# Side-chain substitutions in a minibinder against a Cetobacterium Rid family hydrolase

The starting design is a helical minibinder of 87 residues that lays its first helix against loops of the target, a Rid family detoxifying hydrolase from Cetobacterium. All structures and binding outcomes here are a model's predictions, not measurements.

Target sequence: MKNIVNTTEAPATINYSQGIELNGILYLSGQIPLNPKTMELESSDIEKQTQQTLDNIQAILKKSKYCLENIVKITTYVTNLNDFVKINKIYNRVFSNIHSVRSLIEVSKLPKNSDIMIEIVAAK

Starting design: SKEEERVEEVQLLLNAIVIAKEEGDEELAKEREKKFDKALEKASLEKMKEVAREYKKEDPKIFEEFLEVVEESGGEELIKYLKEVAN

Folding the sequences together gives this model.
Amino acid sequence: MKNIVNTTEAPATINYSQGIELNGILYLSGQIPLNPKTMELESSDIEKQTQQTLDNIQAILKKSKYCLENIVKITTYVTNLNDFVKINKIYNRVFSNIHSVRSLIEVSKLPKNSDIMIEIVAAK
Amino acid sequence: SKEEERVEEVQLLLNAIVIAKEEGDEELAKEREKKFDKALEKASLEKMKEVAREYKKEDPKIFEEFLEVVEESGGEELIKYLKEVAN
Repeated sequence: MKNIVNTTEAPATINYSQGIELNGILYLSGQIPLNPKTMELESSDIEKQTQQTLDNIQAILKKSKYCLENIVKITTYVTNLNDFVKINKIYNRVFSNIHSVRSLIEVSKLPKNSDIMIEIVAAK
Repeated sequence: SKEEERVEEVQLLLNAIVIAKEEGDEELAKEREKKFDKALEKASLEKMKEVAREYKKEDPKIFEEFLEVVEESGGEELIKYLKEVAN
């Protein structure tokens, strides 16, 4: 049975559900760096956008009683691959000692003119 | 296009209102309704009618919230249309 996960501590998404849990696997919608209270993109700085996006992800994980260690797959969408070094610095801090498979893809545009979107799969 | 962005903003804010209400955060819901009203003013009436029909077909709960919020602040023509779709 699918469990829908939504929290006010993360921004809404176009597709209503922030996460769906099925059979011990949690699938998150692609998260962008909106402030969950204002629903606005608050910074053009990629490090601040990355941190806000990770904070949004952590809020959804917390609501579903998952944690960072449960993450198994991280897909990162960026509008500029040159941002990778800065993004990776944040990843190393937040995801220290977490084993996950990862992809990085450059795209032409992301919602709300975000420069990063992060898609997470977690499993218990 | 800018019109697609305006429609998406309205849809995004409506989902945000629903989530706030489901979580019992009425002050956040009211704050989001104010942003919704401003976004609705910018979006084309014909596109909002299309969105309403899609909501009614695919997600009646979201449709009812759309009607409720629009009744408080929307233009008379959109309100009339939504009530016709509701019946």

Along binder helix 1, L12 rests against target T13, I14 and M39, N15 hydrogen-bonds to the backbone of target T13 and I14, and I19 meets target N6, T7, T8 and A12. Salt bridges flank this centre, joining binder E5, E9 and E23 to target K109, K112 and K63, respectively. Binder V18, E22 and, from helix 4, I62 gather around target Y16, while helix 2 contributes L28 and R32.

Each mutant is made from, and compared with, the best design so far, called the incumbent.

## Helix 1 and its neighbouring helices

Changing E to H at position 9 sends computed binding sharply down. Binder E9 lies near the like-charged target E40 but forms a salt bridge with target K112. The mutant has no reliable pose, so its contacts are unknown; plausibly, a mostly neutral histidine loses more by giving up the bridge than it gains by easing the repulsion. The starting design remains the incumbent.

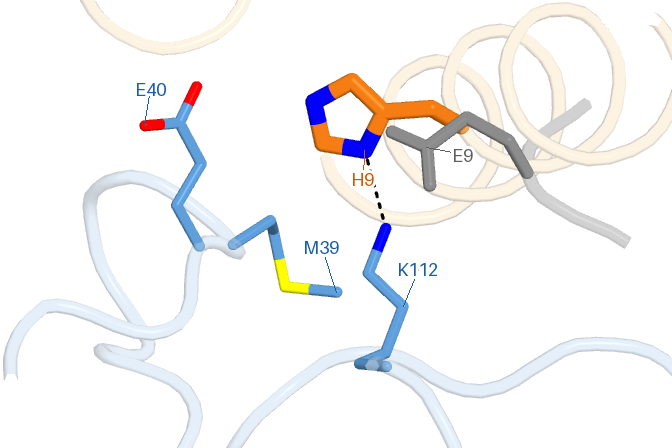
E to H at position 9, with the old side chain in gray, the new one in orange, and target M39, E40 and K112 in blue. These views use one predicted model apiece and draw its polar contacts as dashes; the text counts only contacts that most of the models share.

With I to V at position 62, the mutant is expected to be a far weaker binder and is dropped. The isoleucine leans on target Y16, and the valine mutant cannot be placed with confidence. Valine is only one carbon smaller, which suggests that this contact depends on reach.

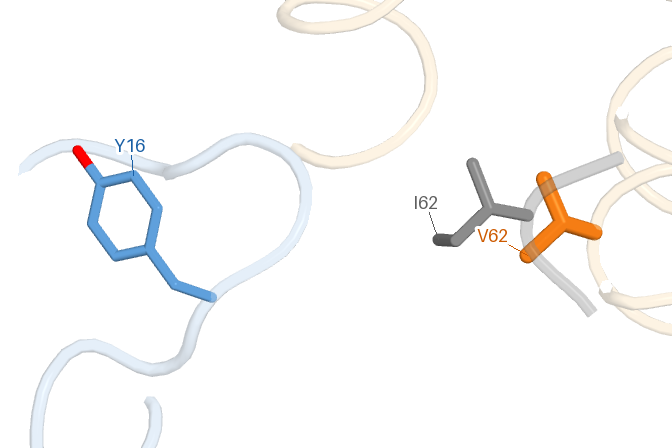
I to V at position 62, beside target Y16.

Computed binding falls steeply for I to A at position 19. Binder I19 covers target N6, T7, T8 and A12, a surface that alanine's methyl group probably cannot span. No dependable complex emerges, and the isoleucine stays.

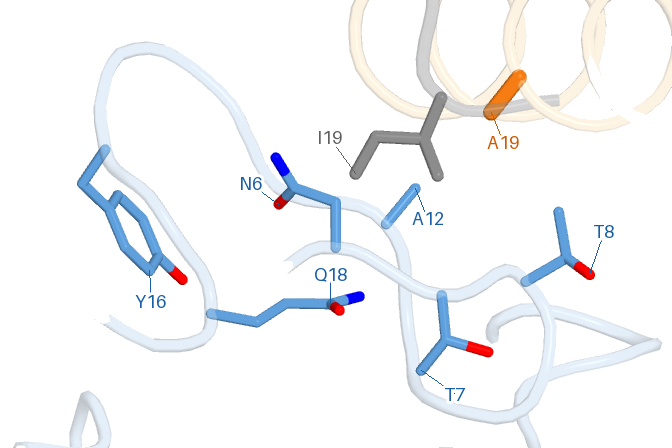
I to A at position 19, with target N6, T7, T8 and A12.

The substitution of R to Q at position 32 gives a much weaker predicted binder and is not kept. From helix 2, the arginine donates a hydrogen bond to the backbone of target P36. The shorter, polar glutamine may lose that bond without offering anything in exchange, although its placement is too uncertain to tell.

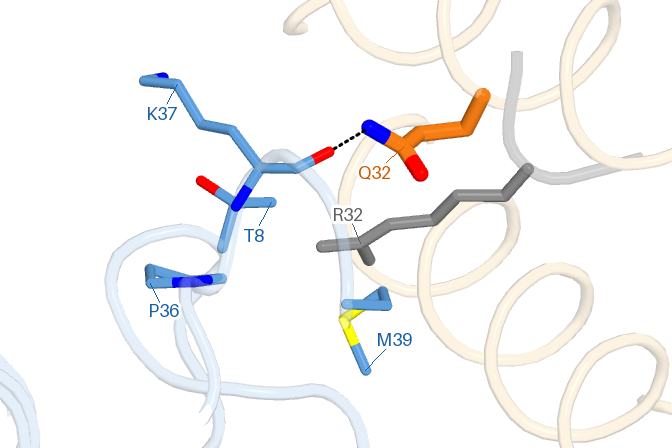
R to Q at position 32, near target P36, K37 and M39.

For E to L at position 23, computed binding goes down by a large margin, so E23 is retained. This glutamate lies against target T8 and pairs with target K63. Leucine cannot form the salt bridge, a likely reason why the mutant finds no settled orientation.

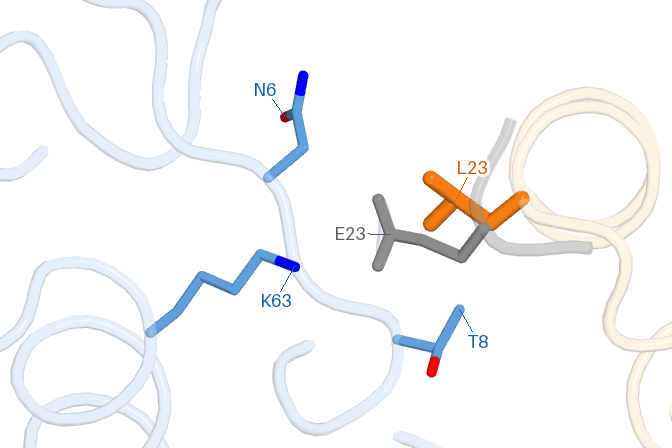
E to L at position 23, with target N6, T8 and K63.

A far weaker binder is expected from I to N at position 19, and the incumbent stands. The substitution puts an amide where isoleucine meets the target loop around T7 and A12, and it leaves the pose unresolved. Together with the alanine result, this points to a need for nonpolar bulk.

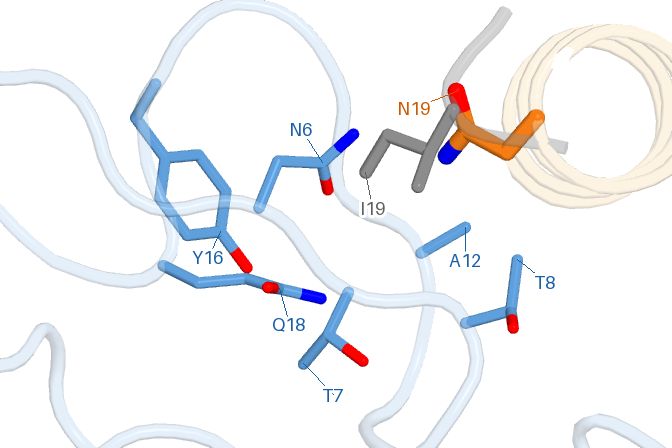
I to N at position 19, facing target N6, T7, T8 and A12.

Substituting A to N at position 20 greatly lowers computed binding. The alanine only grazes target T8, so there is little contact to lose. A larger polar group may crowd the site or destabilize helix 1, since asparagine is a poorer helix former, but there is no trustworthy pose to check. Alanine is kept.

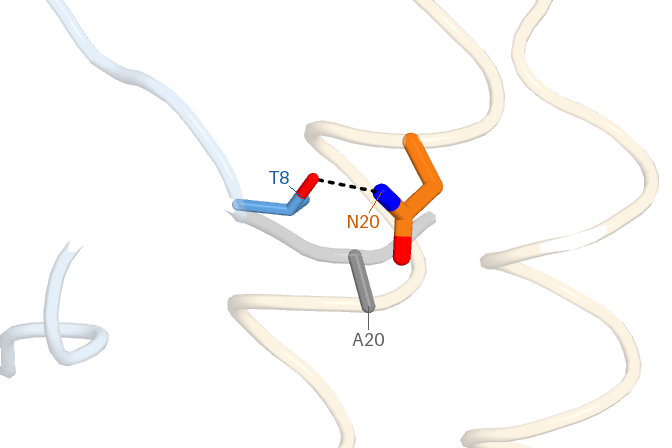
A to N at position 20, next to target T8.

The mutant with L to S at position 12 is predicted to bind much more weakly and is discarded. Binder L12 nestles among target T13, I14 and M39. Small, polar serine presumably leaves this largely nonpolar patch uncovered, and no clear binding mode results.

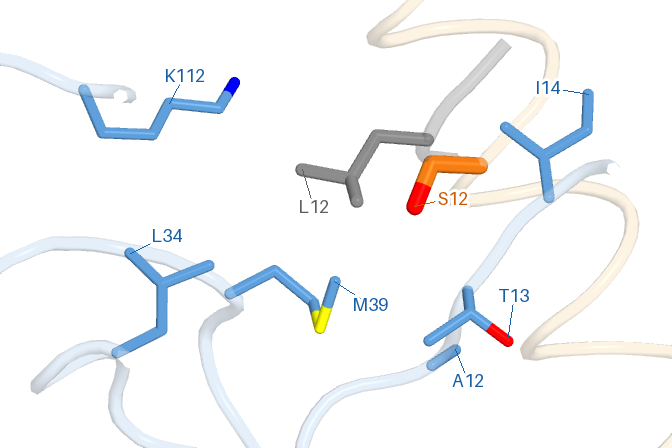
L to S at position 12, among target T13, I14, L34 and M39.

## Around target I14 and Y16

Computed binding goes up with K to Y at position 61. In helix 4, both the lysine and the tyrosine make only glancing contact with target Y16, so the contacts do not explain the gain. The Y61 mutant becomes the incumbent.

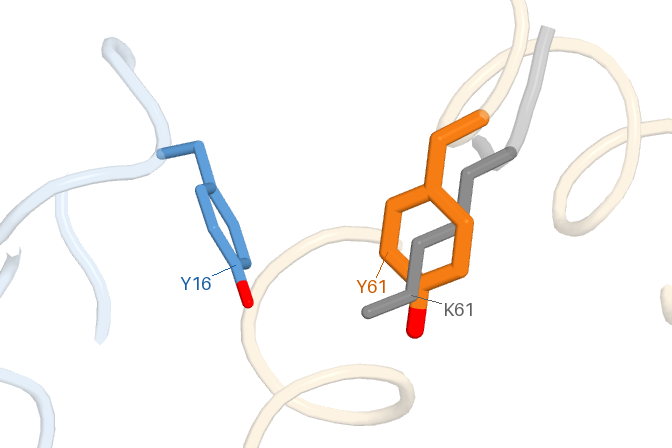
K to Y at position 61, beside target Y16.

With E to Y at position 8, the mutant is expected to be a stronger binder. The glutamate touches target I14, whereas the tyrosine keeps that contact and extends to target P111 and K112. An aromatic ring suits the nonpolar faces of proline and of a lysine's stem, and this broader packing may outweigh the accompanying loss of contact between binder L12 and target I14. Y8 is carried forward with Y61.

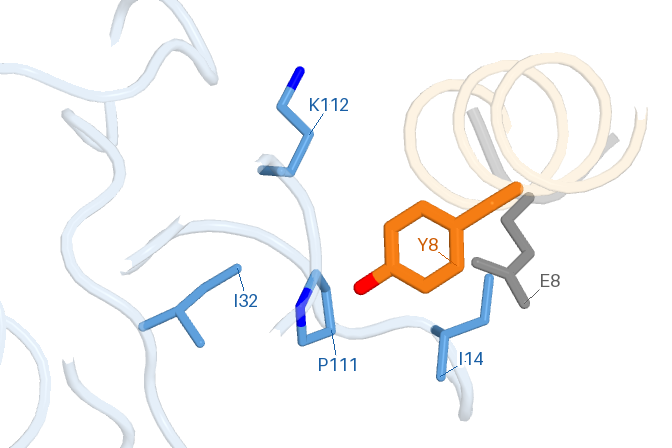
E to Y at position 8, with target I14, P111 and K112.

Changing N to S at position 15 leaves computed binding essentially level. Serine, like asparagine, hydrogen-bonds to the backbone of target T13 and I14, suggesting that the bonds matter more than which of these side chains supplies them. The incumbent keeps its asparagine.

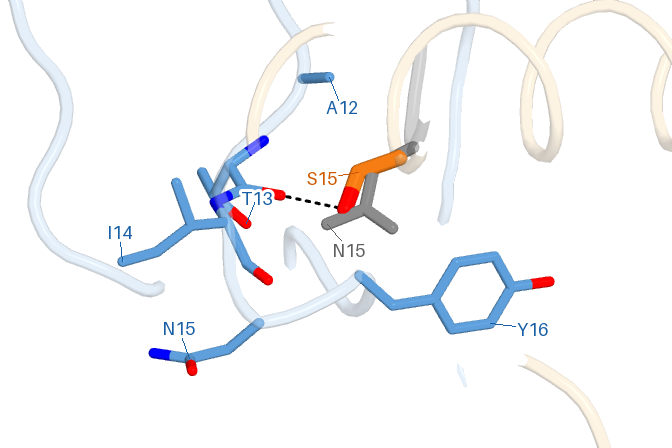
N to S at position 15 of the binder, alongside target T13, I14 and Y16.

## The surface spanning target T8, I14 and M39

The substitution of L to F at position 28 drives computed binding far down and is set aside. The leucine, in helix 2, sits against target T8. A larger, rigid ring may not fit the same space, though the mutant yields no convincing pose in which to see a clash.

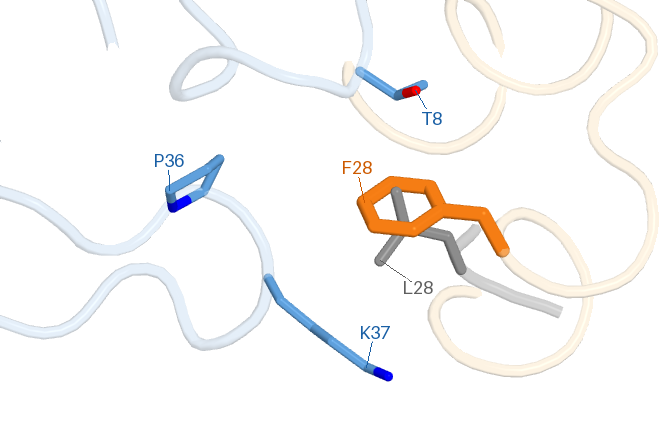
L to F at position 28, near target T8, P36 and K37.

A much weaker binder is predicted for Q to F at position 11. The glutamine rests on target I14, and with phenylalanine the complex is poorly defined. Because a ring might seem well suited to an isoleucine, the contacts offer no clear explanation. Binder Q11 stays.

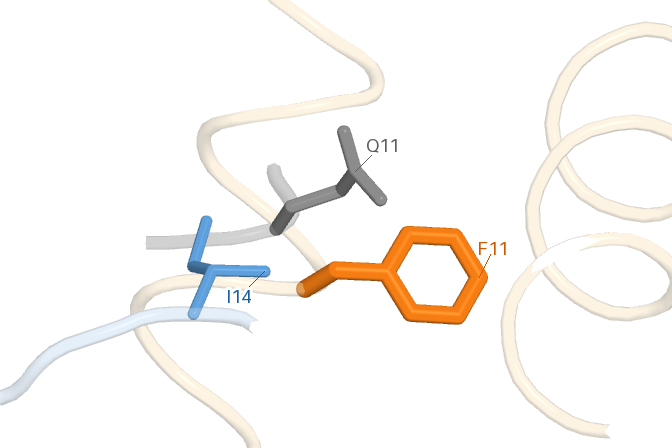
Q to F at position 11, next to target I14.

For R to M at position 32, computed binding rises. The hydrogen bond to the backbone of target P36 gives way to packing against target T38 and M39, and binder L12 regains its contact with target I14. The bond is therefore dispensable in the model. Given the glutamine result, its replacement seems to need a flexible, nonpolar chain that can settle against this loop. M32 joins Y8 and Y61 in the incumbent.

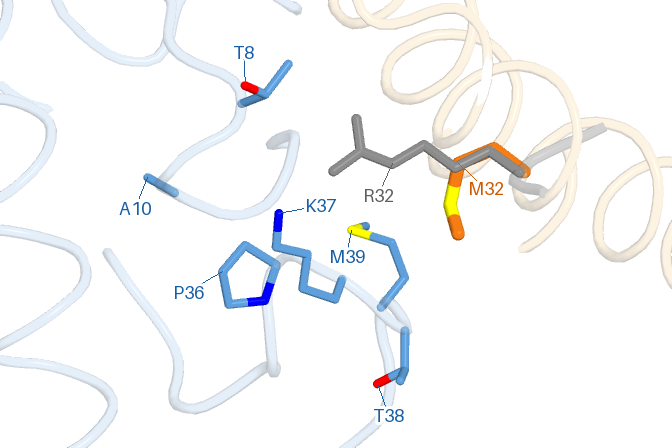
R to M at position 32, with target P36, K37, T38 and M39.

Substituting D to L at position 25 causes a large drop in computed binding, and the incumbent is unchanged. The aspartate, in a binder loop, merely brushes target T8, and the mutant's position on the target is uncertain. The cause may lie within the binder, since aspartate often stabilizes turns between helices.

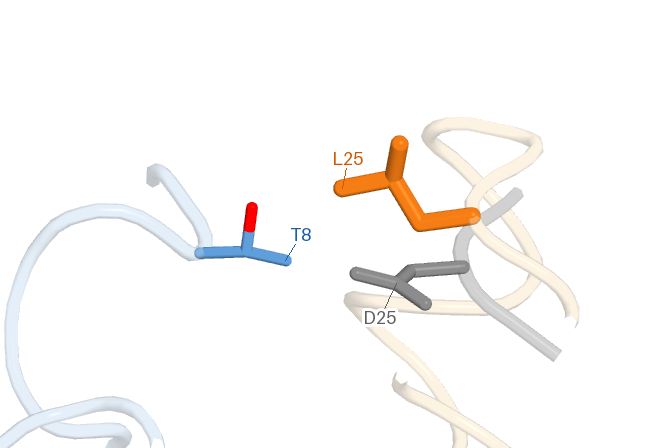
D to L at position 25, near target T8.

The mutant with L to A at position 12 is expected to be a far weaker binder and is not adopted. Leucine contacts target T13, I14 and M39, whereas alanine gives no credible pose. Because alanine is nonpolar and favors helices, its shared outcome with serine suggests that side-chain size is what both lack.

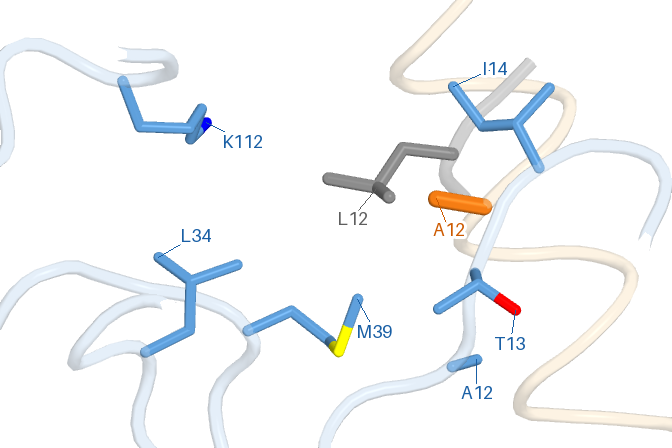
L to A at position 12, among target T13, I14, L34 and M39.

## The interface as a whole

The best design combines E to Y at position 8, R to M at position 32 and K to Y at position 61. It is expected to be a far stronger binder than the starting design, and its interface is predicted with confidence.

Final design: SKEEERVYEVQLLLNAIVIAKEEGDEELAKEMEKKFDKALEKASLEKMKEVAREYKKEDPYIFEEFLEVVEESGGEELIKYLKEVAN

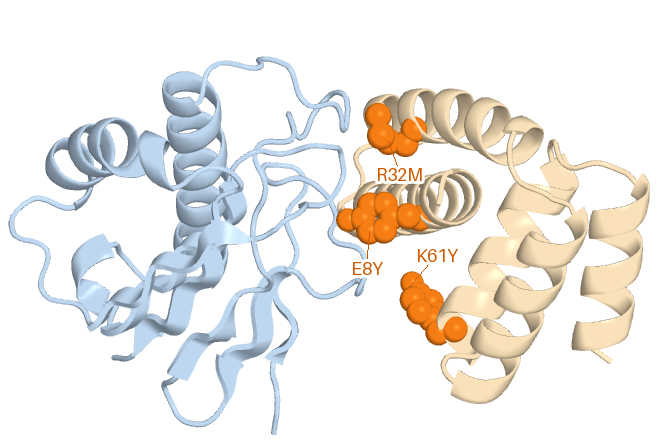
The final complex, with the target in pale blue, the binder in pale orange and the side chains that differ from the start as orange spheres.

Against this target, the predictions favor full-sized aliphatic side chains at the centre of the binder's interface: L12 against target T13, I14 and M39, I19 against target N6, A12 and Y16, and I62 against target Y16. Position 15 suits a small hydrogen-bonding residue, either asparagine or serine, while glutamates at positions 9 and 23 complement target K112 and K63. Predicted gains come from tyrosine at position 8, reaching target P111 and K112, from methionine at position 32, lying on target T38 and M39, and, for unclear reasons, from tyrosine at position 61.

The predictions argue against shrinking the aliphatic anchors, removing either of those glutamates, or placing glutamine at position 32. Added bulk helps only at particular sites: binder Q11 and L28 are preferred to phenylalanine, A20 to asparagine and D25 to leucine, even though the last two hardly meet the target.